Engineer: A glutamate juts from a helix of our target, an endonuclease from the Terrabacteria group, and the CDR2 loop of a nanobody gathers around it.

The target sequence is: MTPWERKLWYEYLRFRPEHFRRQKPIGEYIADFSSEQAKLIIELDGGGHYSEQQRSADELRTGELEKEGFTVLRFSNYDVDCNFEGVCRAIESAIA

The starting nanobody is: EVQLVESGGGLVQAGGSLRLSCVASGITISNDRMAWYRQPPGNERDWVATIGPSRTFYADSVKGRFTVSRDNAKNTLYLQMNSLEPEDTATYYCWDNNNFIWGQGTLVTVSS

The two are predicted to dock like this:
Amino acid sequence: MTPWERKLWYEYLRFRPEHFRRQKPIGEYIADFSSEQAKLIIELDGGGHYSEQQRSADELRTGELEKEGFTVLRFSNYDVDCNFEGVCRAIESAIA
Amino acid sequence: EVQLVESGGGLVQAGGSLRLSCVASGITISNDRMAWYRQPPGNERDWVATIGPSRTFYADSVKGRFTVSRDNAKNTLYLQMNSLEPEDTATYYCWDNNNFIWGQGTLVTVSS
Repeated sequence: MTPWERKLWYEYLRFRPEHFRRQKPIGEYIADFSSEQAKLIIELDGGGHYSEQQRSADELRTGELEKEGFTVLRFSNYDVDCNFEGVCRAIESAIA
Repeated sequence: EVQLVESGGGLVQAGGSLRLSCVASGITISNDRMAWYRQPPGNERDWVATIGPSRTFYADSVKGRFTVSRDNAKNTLYLQMNSLEPEDTATYYCWDNNNFIWGQGTLVTVSS
């Protein structure tokens, strides 16, 4: 796990009653974090999606996960570092 | 201040059409990954449609009936909903993944 994944897990997600899991296979993909109870996937990325090819691949991945019935929230490592409360609020809003 | 504000919801009979709007302020949404979700009364929030910089995706239940689009000049995301069915009744939410902001929702009620 990256430092940002560790922060989100140990400071927030592991305490959630929706039973989040780490590195769970969903279809053809491995989700960074997921909750079956909340039908929620949370993905962290490096925030450096500068190429059209990388952006297109991320769109396809997200679309495929959504088709599996999940709400998909994607955050950058910068969001976790510099707006952690905003990340937590977005997650709470998606669960409610 | 950054906001997403949905509008266009209301009461409509089955078979009818509505167009939902999501107006963004404080940000420019032209290249953002945006999505529509809906929450039926007493149920979990369900994914409806996603629009990215180059692609769109739709839930099977709405494919062919709903169209997601955006108007960059008006900084607005749209959801055109045709052939509405009672099971489409829900509060519809707009999501901006790049800014991780939800709108407050707009209620759509489809009567038989």

How do they fit together?

Analyst: Every structure and outcome here is computed, and none rests on a binding measurement. Counting sequentially along each chain, without antibody numbering, that glutamate is target E59. The binder's CDR1 and CDR2 face its helix, which also carries E66. CDR3 and some framework residues cover the strand around target V72 and the helix bearing A90. The starting design is our first running best.

Engineer: Does the binder's R55L variant show enhanced predicted affinity over the running best?

Analyst: No, diminished. In CDR2, R55 hydrogen-bonds to target S56, bonds through its backbone to E59 and rests against L60. Leucine gives no dependable model of the complex. It keeps some greasy bulk, but probably lacks the polar reach this acidic helix suits.

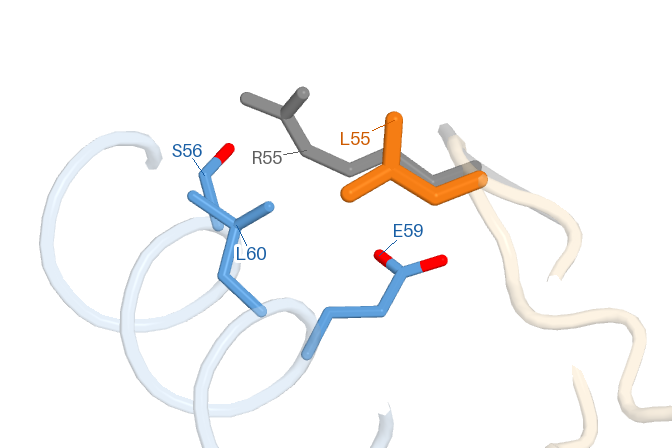
R55L near target S56, E59 and L60, with the old side chain gray, the new one orange and target residues blue. These views use one predicted model apiece and draw its polar contacts as dashes; the text counts only contacts that most of the models share.

Engineer: For binding to the target, is F57N an upgrade or a downgrade?

Analyst: A predicted downgrade. The ring of binder F57, also in CDR2, lies over target E59, L60 and G63. With asparagine, the placement becomes uncertain. Glycine leaves an open patch on a helix, which a small polar amide presumably covers poorly.

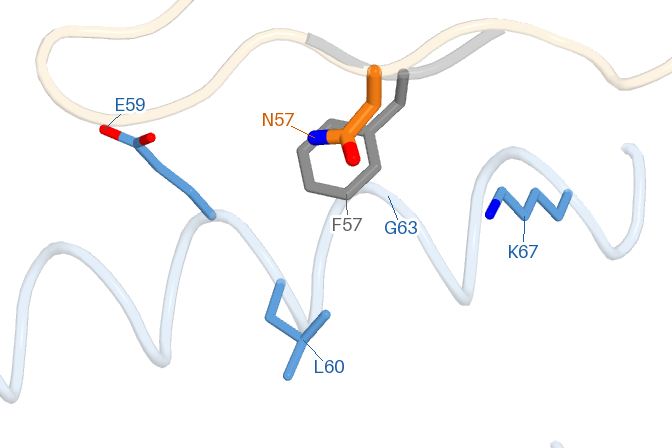
F57N beside target E59, L60, G63 and K67.

Engineer: Does F100S weaken the interaction?

Analyst: Yes, it is predicted to. Binder F100 in CDR3 leans on target F75 and D79, whereas the serine variant finds no convincing fit. A small hydroxyl side chain likely gives up too much nonpolar surface.

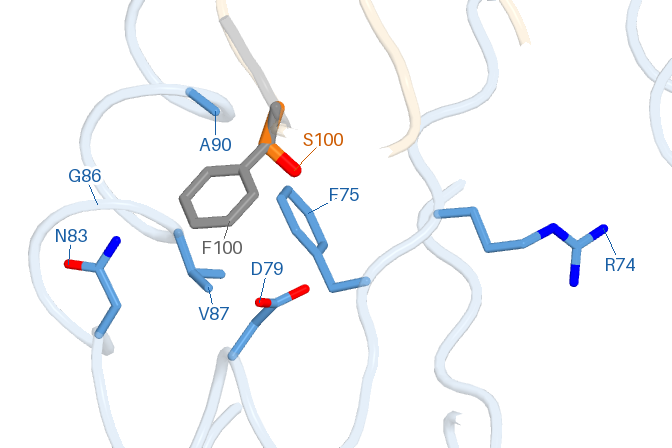
F100S laid onto the earlier pose, near target F75, D79 and A90.

Engineer: Would N97Q bind better or worse than the running best?

Analyst: Worse, by prediction. Binder N97 in CDR3 touches target R74 and hydrogen-bonds to its backbone. Glutamine leaves the docking unresolved. It offers the same amide one carbon farther out, so length may matter here.

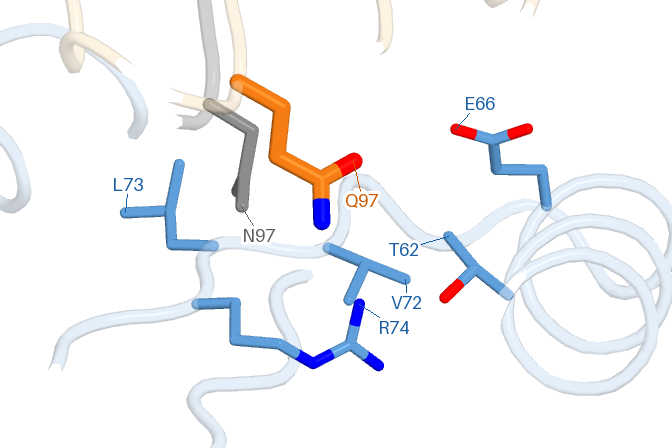
N97Q near target V72, L73 and R74.

Engineer: True or false: R55G would boost affinity.

Analyst: False; predicted affinity goes down. Glycine has no side chain to reach target S56 or L60, and no reliable arrangement emerges. It may also loosen the loop that holds E59.

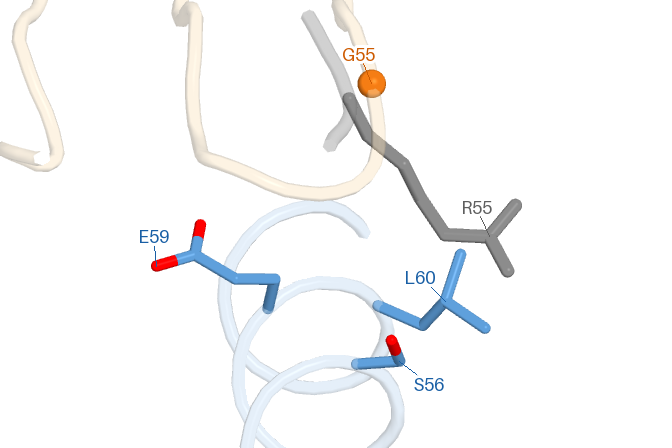
R55G beside target S56, E59 and L60.

Engineer: In which direction does G52V/P53D push binding?

Analyst: Downward, in the prediction. In CDR2, G52 only grazes target E59, while P53 sits against it. The variant cannot be placed with confidence. Valine could crowd the turn and aspartate could repel E59, but this pairing cannot separate their effects.

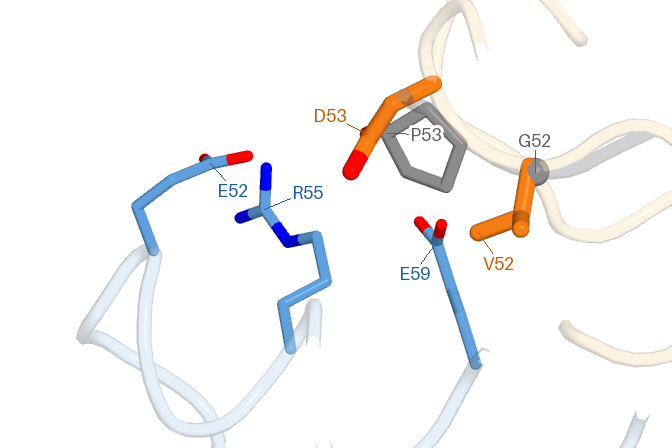
G52V/P53D laid onto the earlier pose, near target E52, R55 and E59.

Engineer: Does F100V show enhanced affinity over the running best?

Analyst: Yes, the predicted affinity is enhanced. The binder shifts, and position 100 trades target F75 and D79 for L73, A90, S93 and A94. Compact, nonpolar valine seems to suit this spot between strand and helix.

Elsewhere, binder Y37 gains a hydrogen bond to target T71, binder W95 meets T71 and leaves A90, and binder R55 settles against E59. Binder P53 eases away from E59, and R33 loses its bond to the target's V72 backbone. The benefit may come from the whole rearrangement. F100V is carried forward.

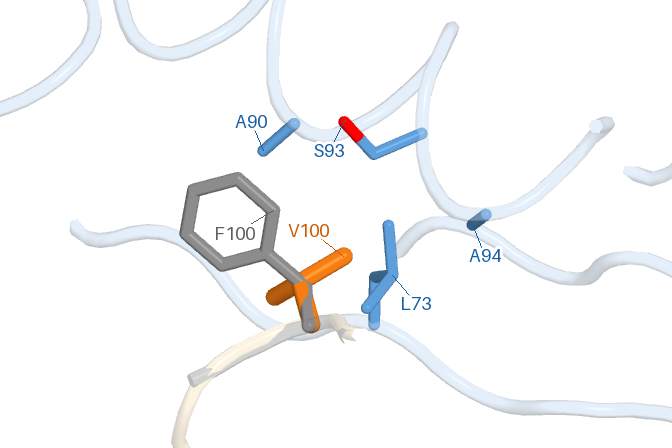
F100V with the old binder laid onto the new pose, near target L73, A90, S93 and A94.

Engineer: Is P53D, without the replacement at 52, an upgrade or a downgrade?

Analyst: A large predicted downgrade. Binder P53 now just brushes target E59, yet aspartate leaves no trustworthy complex. Putting one carboxylate beside another is the likely problem.

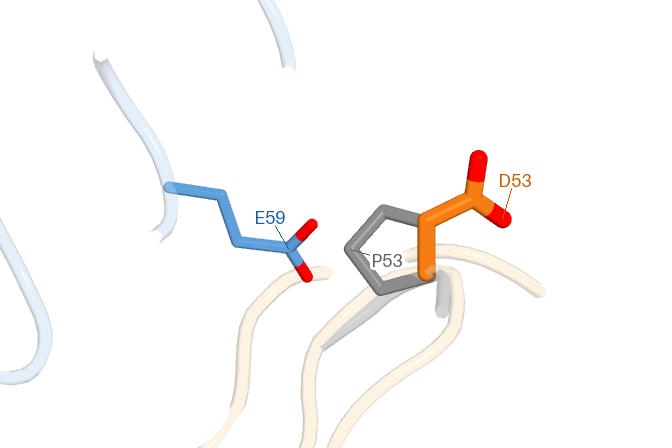
P53D laid onto the earlier pose, beside target E59.

Engineer: Does R55I/V100F weaken the interaction?

Analyst: Yes, sharply, according to the prediction. It removes the arginine that meets target S56, E59 and L60, and restores a bulky ring where valine fits against L73 and A90. No clear binding mode remains. Either replacement could contribute, since both run against earlier results.

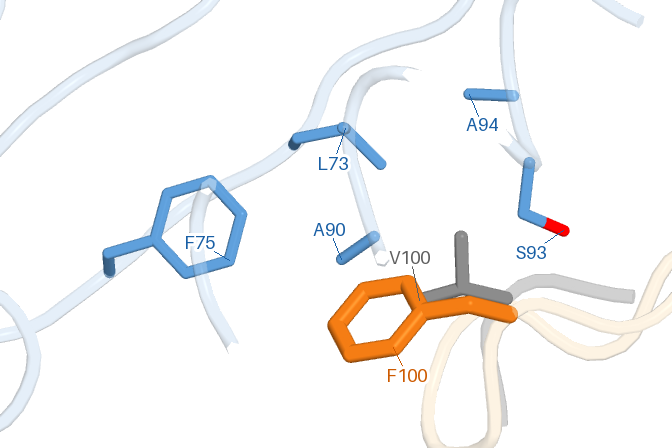
The V100F replacement of R55I/V100F, near target L73, F75, A90, S93 and A94.

Engineer: Would S54K bind better or worse than the running best?

Analyst: Much worse, as modelled. Binder S54 in CDR2 hydrogen-bonds to target E59 through both its hydroxyl and its backbone. Lysine might seem a natural partner for glutamate, but its variant has no settled position. A long, flexible charged chain may simply sit badly here.

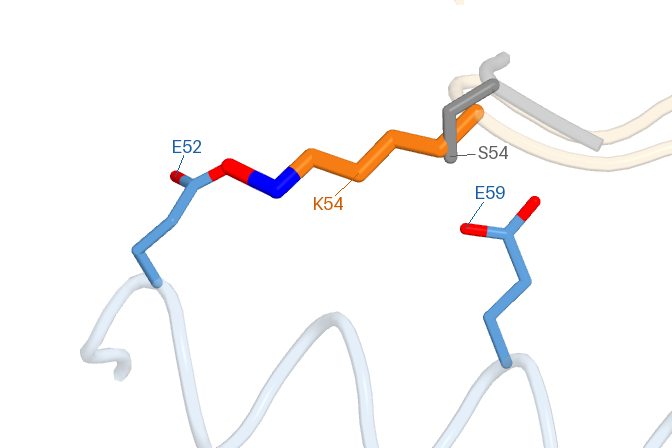
S54K near target E52 and E59.

Engineer: True or false: R33F/T50S would boost affinity.

Analyst: False; predicted affinity drops steeply. Binder R33 in CDR1 lies on target T62 and forms a salt bridge with E66, while T50 in CDR2 touches E66 and hydrogen-bonds to it. The variant's docking is unreliable. Phenylalanine removes the charge and serine removes a methyl, so the hold on E66 probably suffers, though neither can be singled out.

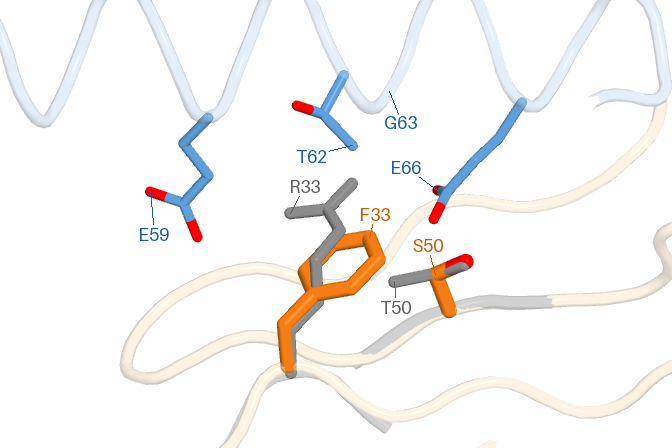
R33F/T50S laid onto the earlier pose, near target E59, T62, G63 and E66.

Engineer: In which direction does G52R push binding?

Analyst: Far downward, by prediction. Binder G52 makes only glancing contact with target E59, and arginine yields no credible fit despite its complementary charge. That faint contact explains little; the turn may need glycine's small size or backbone freedom.

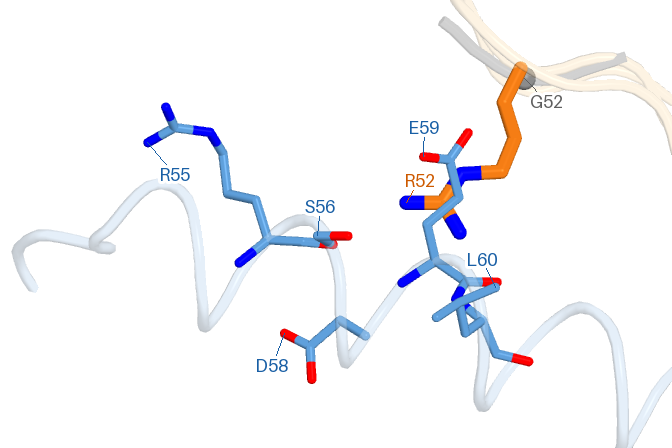
G52R laid onto the earlier pose, near target S56, D58, E59 and L60.

Engineer: Does F57V show enhanced affinity over the running best?

Analyst: No, it is predicted to be greatly diminished. Valine replaces the ring covering target E59, L60 and G63, and the model no longer settles. Being nonpolar is apparently insufficient without the ring's breadth.

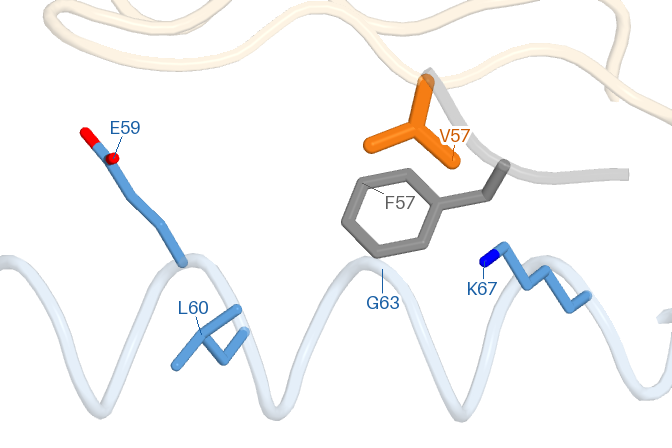
F57V beside target E59, L60, G63 and K67.

Engineer: Is F57R an upgrade or a downgrade?

Analyst: A major downgrade in predicted binding. Arginine has the length to span the same patch, yet the complex is again poorly defined. Together with asparagine and valine, this suggests that the surface over target L60 and G63 prefers a flat hydrophobic ring.

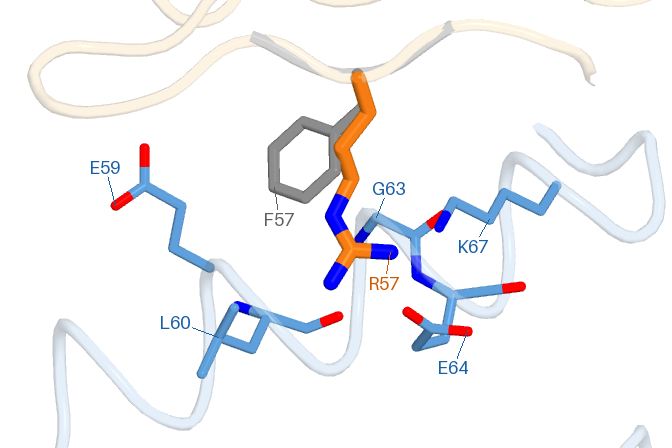
F57R laid onto the earlier pose, near target L60, G63, E64 and K67.

Engineer: Does N97I weaken the interaction?

Analyst: Yes, the computed interaction weakens greatly. In the running best, binder N97 hydrogen-bonds to the backbone of target V72. Isoleucine's side chain cannot do that, and its variant lacks a dependable placement. With the glutamine result, this points to a short polar group for the strand's edge.

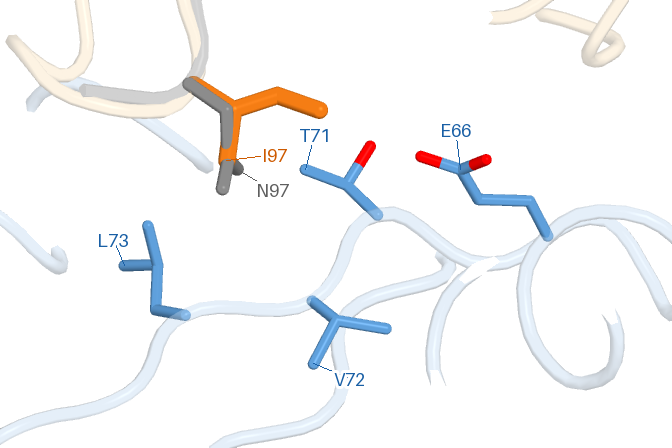
N97I laid onto the earlier pose, near target T71, V72 and L73.

Engineer: Would S54Y bind better or worse than the running best?

Analyst: Better, by prediction. Serine's side-chain bond to target E59 goes, but the backbone bond stays, and tyrosine spreads across the target's E52, R55, S56 and E59. A rigid ring can lie on the carbon stems of charged residues, which may explain why it fares differently from lysine. Binder W102 loses a hydrogen bond to the target's A94 backbone. S54Y joins F100V in the running best.

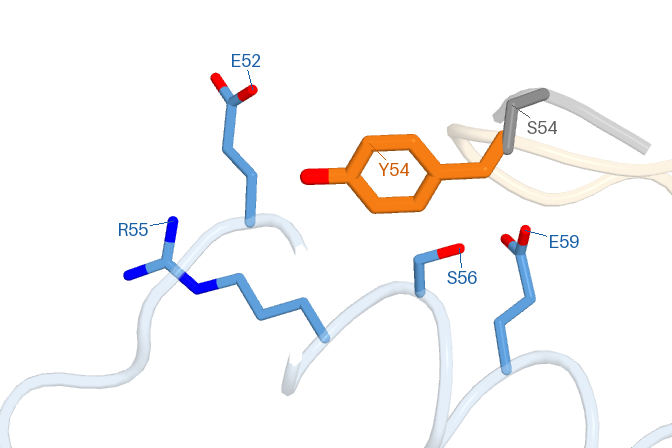
S54Y against target E52, R55, S56 and E59.

Engineer: True or false: F57V/V100A would boost affinity.

Analyst: False; expected affinity falls a long way. The pair removes the ring over target E59, L60 and G63 and trims the valine touching L73 and A90, leaving no convincing complex. F57V was already damaging alone, so alanine's own effect is unknown.

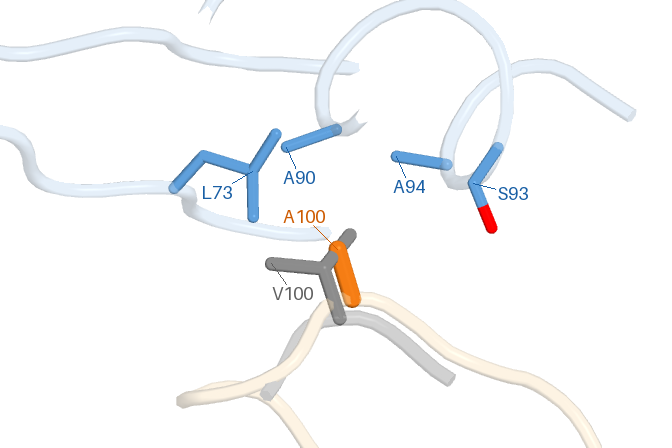
The V100A replacement of F57V/V100A, near target L73, A90, S93 and A94.

Engineer: In which direction does P53V/Y54F push binding?

Analyst: Upward, in the prediction. Where proline hardly met target E59, binder V53 makes a backbone hydrogen bond to it. Valine has the backbone NH that proline lacks, without aspartate's negative charge. F54 retains tyrosine's contacts with target E52, R55, S56 and E59, so the hydroxyl looks dispensable. Binder V100 also gains a backbone bond to target S93. Neither replacement can take sole credit, and both are carried forward.

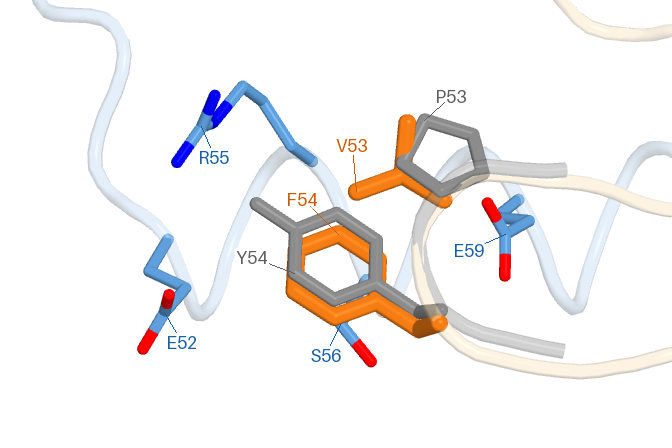
P53V/Y54F beside target E52, R55, S56 and E59.

Engineer: Does R33K show enhanced affinity over the running best?

Analyst: No, predicted affinity is severely diminished. Binder R33 now hydrogen-bonds to the backbone of target E59, as well as touching T62 and pairing with E66. Lysine preserves the charge, but the binder's position becomes doubtful. Arginine's broad guanidinium can probably span these partners in a way that lysine's amine cannot. R33 stays.

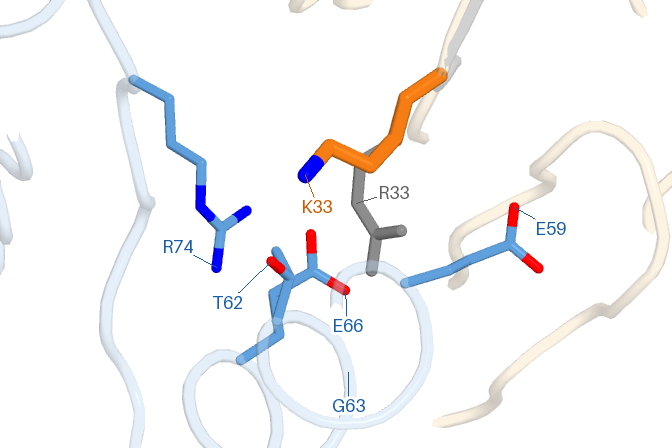
R33K laid onto the earlier pose, near target E59, T62 and E66.

Engineer: Which design is best overall?

Analyst: The one carrying P53V/S54F/F100V relative to the start. It is predicted to bind far better than the starting design, and its interface is modelled with confidence.

Its sequence is: EVQLVESGGGLVQAGGSLRLSCVASGITISNDRMAWYRQPPGNERDWVATIGVFRTFYADSVKGRFTVSRDNAKNTLYLQMNSLEPEDTATYYCWDNNNVIWGQGTLVTVSS

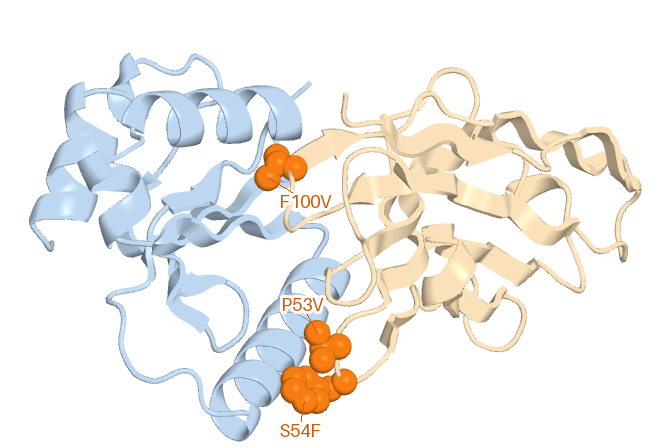
The whole final complex, with the target pale blue, the binder pale orange and side chains that differ from the start as orange spheres.

Engineer: What does this target want from a binder?

Analyst: The predictions favor a precise grip on the acidic helix. Binder positions 53 to 55 offer backbone hydrogen bonds to target E59, and arginine at 55 adds a salt bridge to it while reaching S56 and L60. Target E66 is held by binder R33 and T50. Aromatic rings at binder 54 and 57 cover the helix on either side of E59, with glycine kept at 52 and neutral valine at 53.

Across the site, they favor a short amide at binder 97 for the target's V72 backbone, and a compact hydrophobe at 100 against L73, A90 and A94. Binder Y37, R45, W47, W95 and W102 add contacts, though no variant probes them.

They disfavor an acid at binder 53, arginine at 52, lysine at 33 or 54, nonpolar residues at 55, and loss of the ring at 57. Position 97 fares poorly with a longer amide or a greasy side chain, and 100 does better with valine than with a ring or serine. Opposite charge alone is a poor guide on this surface, where the predictions favor side chains whose shape and reach also fit.